# Side-chain swaps in an antibody Fv against a Shewanella DUF2750 domain-containing protein

Target, the DUF2750 domain-containing protein: MSMMSQVAAFCREVYKTKLLWTIEFEDESLLQWFEEDGSQVLPFWSSESRVTKVIELLKDFDSGVPTSIELDEFEAEWVLDLVASNIRIGPNWTGENLSGTTFEANEMIRRIYRQGKQTSKNT

Starting Fv, with heavy (HC) and light (LC) chains each numbered sequentially: VH: QVQLVQSGAEVKKPGASVKVSCKAFGYNFSGYFMHWVRQAPGQGLEWVGWILLFQGIARYAQKFQGRVTMTRDTSISTAYMELSRLRSDDTAVYYCARLRNDFFFTLGSWGQGTMVTVSS VL: DIQMTQSPSSVSASVGDRVTIACQASQYIYYALNWYQQRPGKAPQLLIYKASTLESGVPSRFSGSGSGTDFTLTINSLQPEDFATYYCQQGNAEDVTFGGGTKLEIK

Modelled complex:
């Protein structure tokens, strides 16, 4: 599955469900990631089942559980912090090395809504 | 509540190395940042670096680059900081500190500190 | 890296006094400013994060304010346990930096 296909699915599914999913650990910390170039990333998935597959694939995630945030809460309360901290979004990352495309937080939001507007036209 | 318990005080000669441990109790170790901060007697706080426990990737303050190595063993919930080529001005209390759950680098829980004394 | 300038370096005050401590960042850090309290011989403890949010268990006589580059910690009605050293710390960049500290002494 191509990275563009994974990004498109993320945007479509998040717009439909209004939920972003990630991994929460026992101390309520969320999964954080650093790229080889030093970029800090928060990975998000568009469904609980996608997160469950990541947890099953990666042994070190054993104590993590899927957790979700509402899209409107993410926009209203998280985006400013993420921009201020230079933290990027990694949508629907997969594989044993857990990798994929990253976006600036505002751009990620813009892409989610762009996909949803296209879907709304068909109904 | 995360508790961080550090290894005991160390006395070293110049040129030696020291390895300080920090064991976490209470929560899963693997999903978190561990910071190391030091404080020379009568002085302020100085950041040494961090390790992201999940990935094992570390970043160090410029002044320690090439002399410090941070590692972890997730099977025993323990982080390590090793400082080599010790000098007398490395005499300090070394703290491990765990990041709070927010998007900033906020040090929410601190170990008790490990005194490292470097003397000829 | 981001330099943090903290003032004053020390202050003497009496129980019941109001004290303010200032912290200035060398560049814009939004609201990524944390405050720590350190009692003699003890590890630092988080007091305030995100400039103005009190950590759980911190008394309401503590408050933080500011954004951008200029930040203030205020302690209303000082108590005996408040005599300690206070540090600000920028959390905006991954290469964390601290202010020089403010020692609050009983008069």
């Amino acid at each position: 599955m191509s990275m563009m296909s994974q990004v498109a699915a993320f945007c479509r599914e998040v717009y439909k469900t209004k939920l972003l999913w990630t991994i929460e650990f026992e101390d309520e910390s969320l999964l954080q990631w650093f790229e080889e170039d030093g970029s800090q990333v928060l990975p998000f998935w568009s469904s609980e089942s996608r997160v469950t597959k990541v947890i099953e694939l990666l042994k070190d995630f054993d104590s993590g559980v899927p957790t979700s945030i509402e899209l409107d809460e993410f926009e209203a309360e998280w985006v400013l912090d993420l921009v201020a901290s230079n933290i990027r979004i990694g949508p629907n990352w997969t594989g044993e090395n857990l990798s994929g495309t990253t976006f600036e937080a505002n751009e990620m939001i813009r892409r989610i809504y762009r996909q949803g507007k296209q879907t709304s036209k068909n109904t | 509540q995360v508790q961080l318990v550090q290894s005991g005080a160390e006395v070293k000669k110049p040129g030696a190395s020291v390895k300080v441990s920090c064991k976490a109790f209470g929560y899963n170790f693997s999903g978190y940042f561990m910071h190391w901060v030091r404080q020379a007697p009568g002085q302020g706080l100085e950041w040494v670096g961090w390790i992201l426990l999940f990935q094992g990737i570390a970043r160090y303050a410029q002044k320690f680059q090439g002399r410090v190595t941070m590692t972890r063993d997730t099977s025993i919930s323990t982080a390590y900081m090793e400082l080599s080529r010790l000098r007398s001005d490395d005499t300090a209390v070394y703290y491990c500190a765990r990041l709070r759950n927010d998007f900033f680098f906020t040090l929410g829980s601190w170990g008790q500190g490990t005194m490292v004394t470097v003397s000829s | 890296d981001i330099q943090m300038t903290q003032s004053p370096s020390s202050v003497s005050a009496s129980v019941g006094d109001r004290v303010t401590i200032a912290c200035q960042a060398s560049q814009y850090i939004y609201y990524a400013l944390n405050w720590y309290q350190q009692r003699p011989g003890k590890a630092p403890q988080l007091l305030i994060y995100k400039a103005s949010t009190l950590e759980s268990g911190v008394p309401s006589r503590f408050s933080g304010s500011g954004s951008g580059t200029d930040f203030t910690l205020t302690i209303n009605s000082l108590q005996p346990e408040d005599f300690a050293t206070y540090y600000c710390q920028q959390g905006n960049a991954e290469d964390v930096t601290f202010g020089g500290g403010t020692k609050l002494e009983i008069k």

All structures and binding effects described here were computed, not measured.

## Design 1: HC Phe105→Asn / LC Glu94→Asn

HC Phe105 grazed target Phe34 and Gln40, and LC Glu94 grazed target Phe34 and Gly38. Predicted binding was stronger after the swaps, and this design became the template. LC Asn94 settled against target Phe34, and LC Asn92 gained a hydrogen bond to the target's Ala84 backbone. Removing a negative charge near an acidic target stretch may have helped, although neither swap was tested alone.

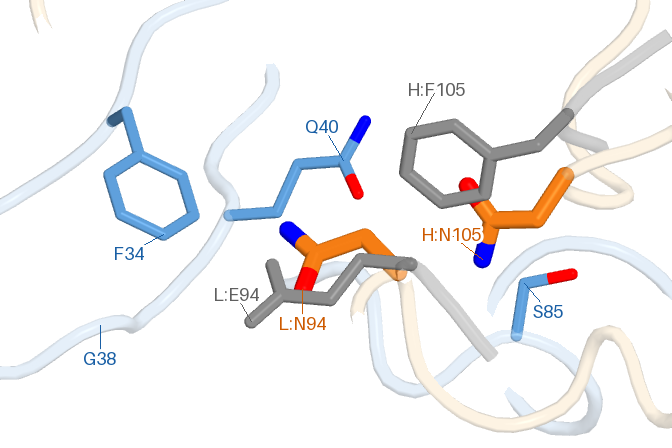
LC Glu94→Asn / HC Phe105→Asn near target Phe34 and Gln40, with old side chains gray, new ones orange and target residues blue. Only one of the repeated predictions is pictured each time, with dashes for its possible hydrogen bonds; the description keeps to bonds found in a majority of the models.

## Design 2: HC Gly31→Thr / HC Phe54→Met

HC Gly31 scarcely reached target Leu30, while HC Phe54 lay against target Trp33, Asp60 and Phe61. The swaps were predicted to be harmless but were not kept. HC Thr31 hydrogen-bonded to target Ser29. HC Met54 met target Phe25, Leu31, Trp33 and Phe61, suggesting that a flexible nonpolar chain could replace the ring.

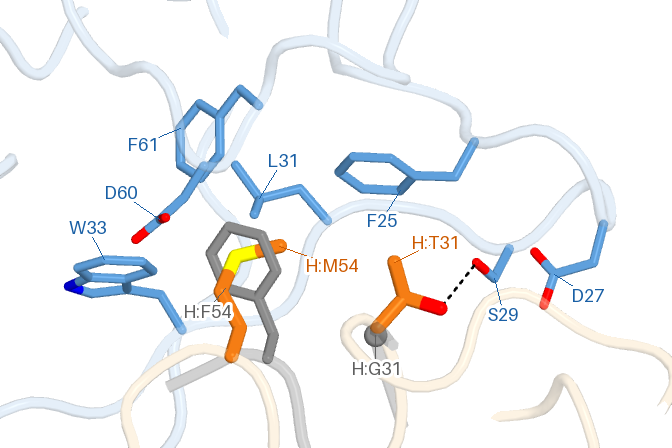
HC Phe54→Met / HC Gly31→Thr with target Phe25, Ser29, Trp33 and Phe61.

## Design 3: HC Ala58→Thr / HC Phe104→Gly / LC Asn92→Ser

HC Ala58 had no stable contact, HC Phe104 rested on target Asp81 and Ala84, and LC Asn92 hydrogen-bonded to target Ala84 and Asn86. The modelled interaction got weaker. HC Gly104 and LC Ser92 only skimmed the target, so lost helix packing and lost hydrogen bonds were both plausible causes.

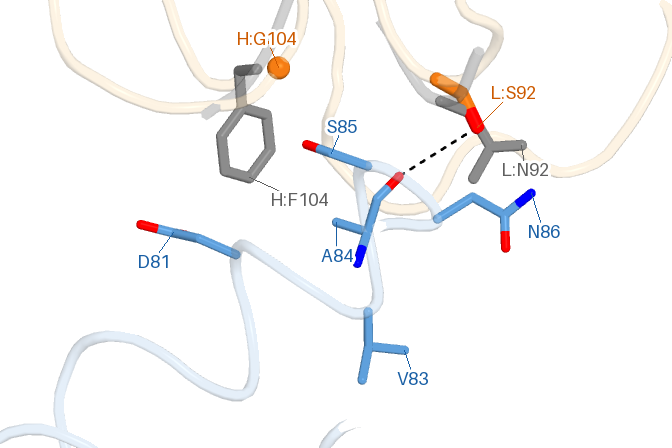
LC Asn92→Ser / HC Phe104→Gly with target Asp81, Ala84 and Asn86.

## Design 4: HC Phe103→Leu / LC Asn94→Asp

HC Phe103, in CDR-H3, sat among target Leu42, Trp78, Leu82 and Ile87, and LC Asn94 touched target Phe34. Predicted binding was weaker. HC Leu103 reached only the first two of those four residues, and LC Asp94 loosened from target Phe34. A less filled hydrophobic pocket, the restored negative charge or both may have been responsible.

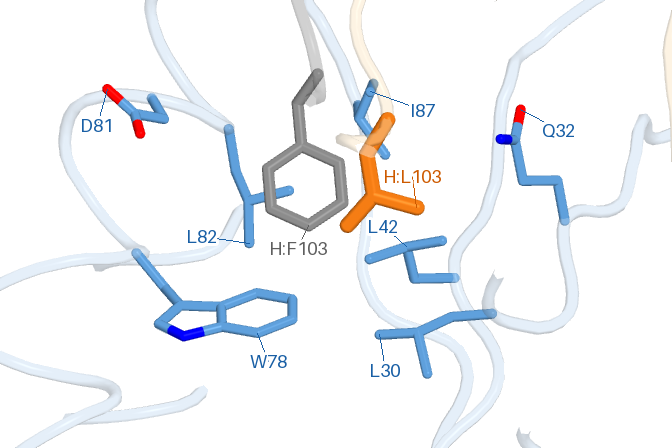
HC Phe103→Leu with target Leu42, Trp78, Leu82 and Ile87.

## Design 5: LC Ile29→Trp / LC Ala32→Tyr

Both original CDR-L1 residues lightly touched target Ala84. The pair of swaps was predicted to be very harmful. The Fv could not be placed reliably, so no contacts explained the result, though the large rings may have crowded the loop.

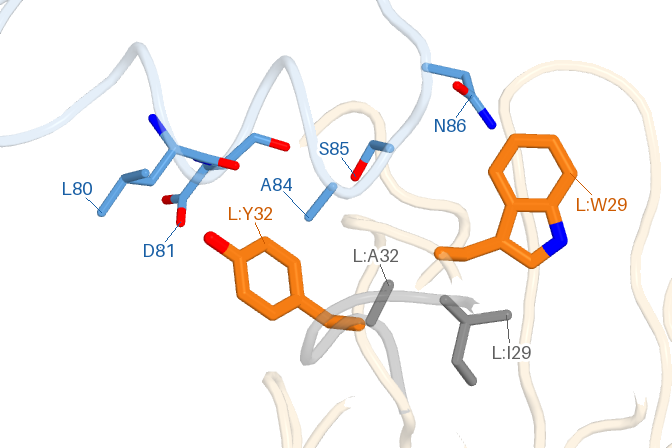
LC Ala32→Tyr / LC Ile29→Trp laid onto the template's pose, near target Asp81 and Ala84.

## Design 6: HC Phe33→Tyr / HC Asn105→Ser / LC Asn92→His

HC Phe33 contacted target Phe34, HC Asn105 brushed target Gln40 and Ser85, and LC Asn92 bonded to target Ala84 and Asn86. Predicted binding hardly changed, and the template stayed. HC Tyr33 added a hydrogen bond to target Gln40, and LC His92 preserved the one to the target's Ala84 backbone. Reduced packing by HC Phe54 and Gln55 may have offset any gain.

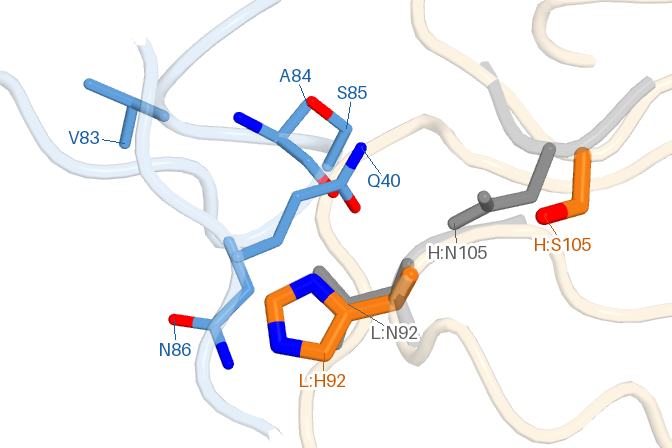
LC Asn92→His / HC Asn105→Ser with target Gln40, Ala84 and Asn86.

## Design 7: HC Phe103→Lys / LC Gly91→Thr / LC Asn92→Val

HC Phe103 occupied the hydrophobic pocket, LC Gly91 grazed target Ser85, and LC Asn92 bonded to target Ala84 and Asn86. Together the swaps weakened the modelled interaction. HC Lys103 found no lasting contact, probably because its charge suited the pocket poorly, and nonpolar LC Val92 lost the hydrogen bonds.

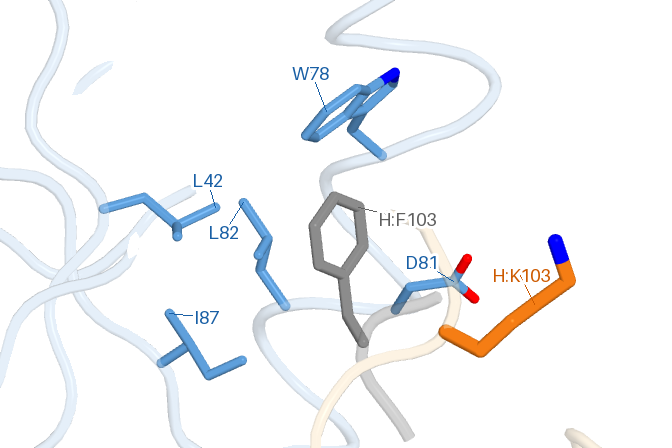
HC Phe103→Lys with target Leu42, Trp78, Leu82 and Ile87.

## Design 8: HC Phe103→Thr / HC Phe104→Tyr

These neighboring rings covered the pocket and the target helix at Asp81 and Ala84, respectively. Predicted binding was much weaker. HC Thr103 disengaged, HC Tyr104 shifted toward target Leu42, Leu82 and Ile87, and HC Arg98 lost its salt bridge to target Asp27. The relocated ring apparently could not replace the original pair.

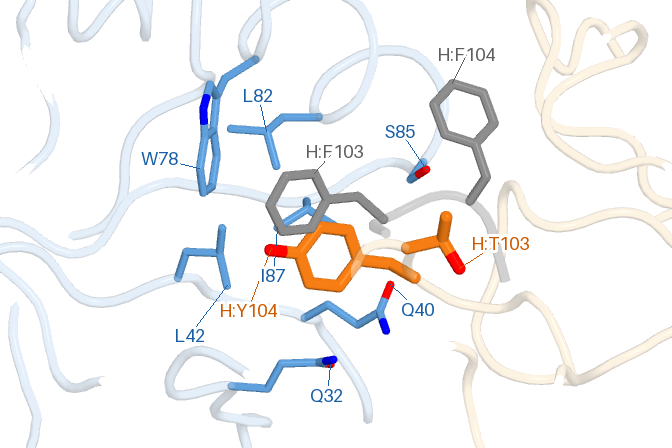
HC Phe103→Thr / HC Phe104→Tyr with target Gln32, Leu42, Leu82 and Ile87.

## Design 9: HC Tyr32→Asn / HC Trp50→Ile

HC Tyr32 leaned on target Ser29, and HC Trp50 on target Phe34. The combination was predicted to be helpful and became the template. HC Asn32 made little contact, while HC Ile50 still met target Phe34. New contacts elsewhere, including a hydrogen bond from LC Asn94 to the target's Gly38 backbone, suggested that smaller side chains let the loops resettle.

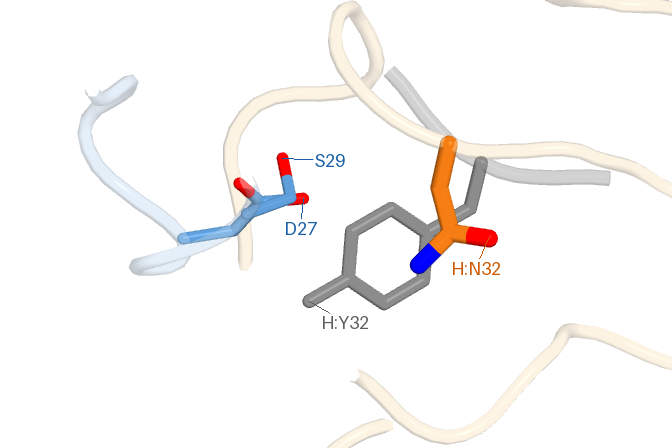
HC Tyr32→Asn with target Asp27 and Ser29.

## Design 10: HC Phe33→Pro / HC Ile50→Trp / HC Leu52→Phe

All three old residues touched target Phe34. HC Phe33 also reached target Gln32 and Gln40, and HC Leu52 target Trp33. The modelled interaction got stronger, making this the template. HC Phe52 spanned target Gln32, Trp33 and Phe34, the restored HC Trp50 covered target Phe34 and Gly38, and HC Pro33 retained only target Phe34. Compact proline may have made room for both rings along the target strand.

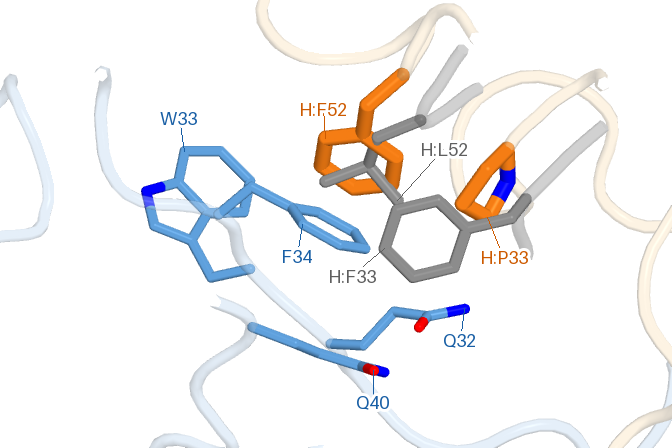
HC Leu52→Phe / HC Phe33→Pro with target Gln32, Trp33 and Phe34.

## Design 11: HC Tyr27→Phe / HC Pro33→Glu / HC Phe54→Leu

HC Tyr27 brushed target Asp27, HC Pro33 met target Phe34, and HC Phe54 contacted target Phe25, Trp33, Asp60 and Phe61. Predicted binding fell sharply. HC Leu54 lost target Phe25 and Phe61, while HC Glu33 put a charge against the target's Phe34 ring. Burying that carboxylate was a likely cost, though it was not isolated.

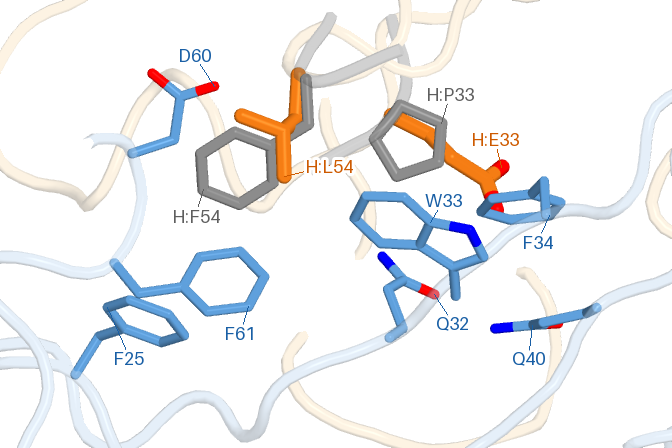
HC Phe54→Leu / HC Pro33→Glu with target Phe25, Phe34 and Phe61.

## Design 12: HC Asn28→Ile / HC Phe54→Met / HC Arg100→Asn

HC Asn28 engaged target Phe25 and Asp27, HC Phe54 lay on the aromatic patch, and HC Arg100 had no stable partner. The modelled interaction was about as strong, so the template stood. HC Ile28 largely withdrew, and HC Met54 kept target Phe25 and Phe61. New hydrogen bonds from HC Ser30, Gly31 and Asn32 perhaps compensated.

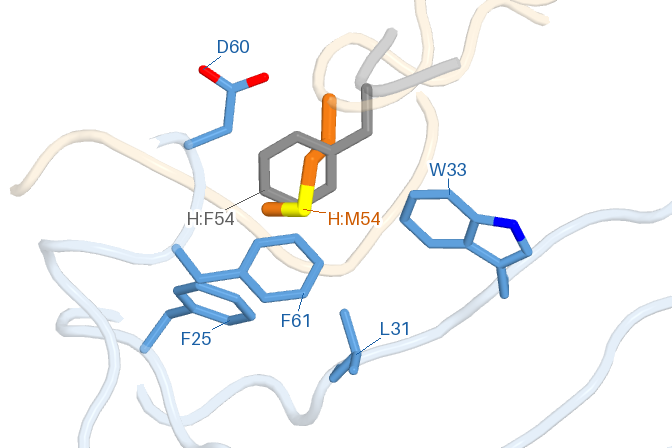
HC Phe54→Met with target Phe25, Trp33 and Phe61.

## Design 13: HC Asn28→Thr / HC Arg59→Lys / LC Tyr30→Leu

HC Asn28 contacted target Phe25 and Asp27, HC Arg59 bonded to the target's Asp37 backbone, and LC Tyr30 covered target Val83 and Ala84. Predicted to be harmless, these swaps were not carried forward. HC Thr28 hydrogen-bonded to target Glu26, possibly balancing the bond that HC Lys59 lost, and LC Leu30 maintained the helix packing.

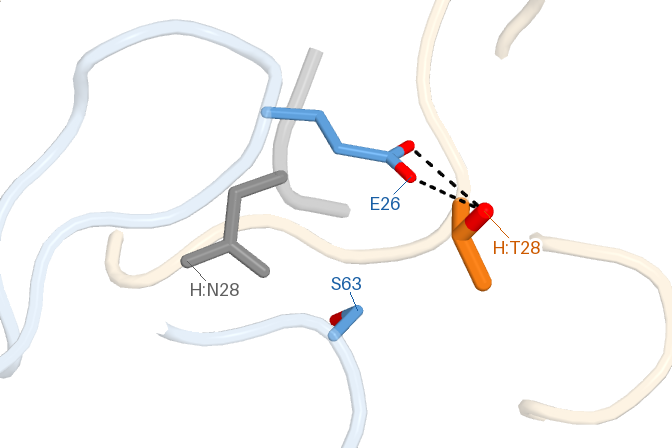
HC Asn28→Thr with target Glu26 and Ser63, the old binder laid onto the new pose.

## Design 14: HC Pro33→His / HC Gln55→Ile / LC Gly91→Asn

HC Pro33 touched target Phe34, HC Gln55 hydrogen-bonded to that residue's backbone, and LC Gly91 grazed target Ser85. The modelled interaction became far weaker. HC Ile55 could not make the bond, and HC Gly31 and Phe52 lost their contacts with target Gln32, perhaps displaced by the bulkier HC His33.

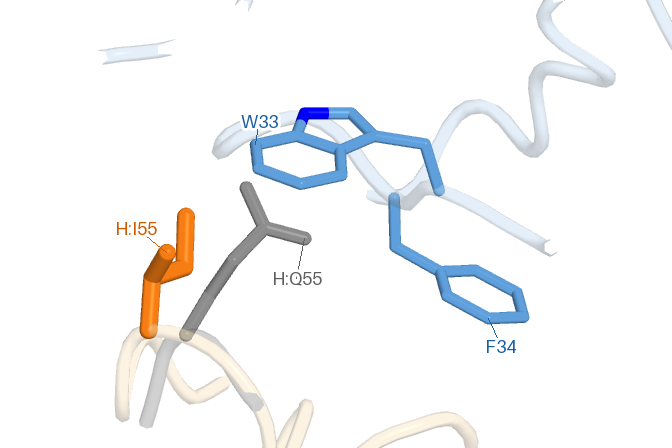
HC Gln55→Ile with target Trp33 and Phe34.

## Design 15: HC Asn32→His / HC Phe54→Lys / HC Gln55→Met

HC Asn32 skimmed target Gln32, HC Phe54 covered the aromatic patch, and HC Gln55 bonded to target Phe34. Predicted binding was essentially unchanged, and the template was retained. HC Lys54 still lay against target Trp33 and Phe61. HC Met55 lost the backbone bond, which was either dispensable or offset by hydrogen bonds from HC His32 to target Asp27, Ser29 and Gln32.

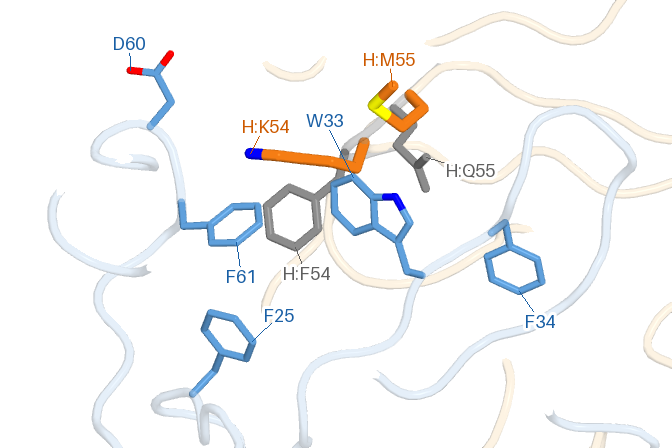
HC Phe54→Lys / HC Gln55→Met with target Trp33, Phe34 and Phe61.

## The final design and what the predictions favored

Design 10 was the best overall, with far stronger predicted binding than the start. It carried HC Tyr32→Asn / HC Phe33→Pro / HC Leu52→Phe / HC Phe105→Asn / LC Glu94→Asn.

Final sequence: VH: QVQLVQSGAEVKKPGASVKVSCKAFGYNFSGNPMHWVRQAPGQGLEWVGWIFLFQGIARYAQKFQGRVTMTRDTSISTAYMELSRLRSDDTAVYYCARLRNDFFNTLGSWGQGTMVTVSS VL: DIQMTQSPSSVSASVGDRVTIACQASQYIYYALNWYQQRPGKAPQLLIYKASTLESGVPSRFSGSGSGTDFTLTINSLQPEDFATYYCQQGNANDVTFGGGTKLEIK

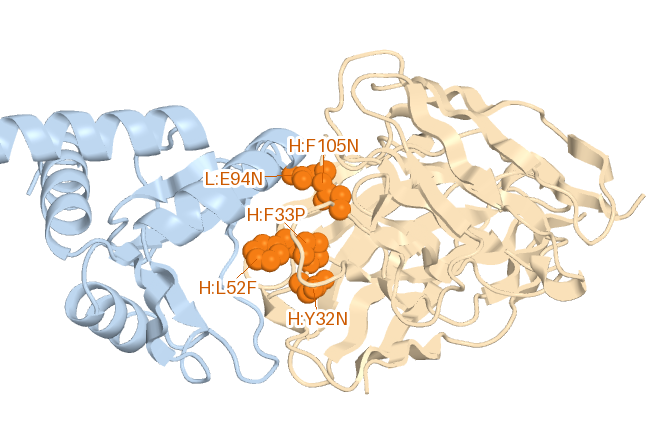
The final complex, with the target pale blue, the binder pale orange and side chains that differ from the start as orange spheres.

The predictions favored aromatic packing on two target surfaces. Around the target's Trp33 and Phe34, that meant HC Trp50 and Phe52 beside a compact HC Pro33. At the target's Leu42 pocket and nearby helix, it meant HC Phe103 and Phe104. Neutral hydrogen-bonding side chains at LC 92 and 94 suited the target backbone, while LC Tyr31 and Lys50, never varied, held target Asp81. HC 54 appeared to tolerate long, flexible side chains.

The changes to avoid, all inferred from combined swaps, were removing the rings at HC 103 or 104, placing Glu or His at HC 33, putting an acid at LC 94, and enlarging LC 29, 32 or 91.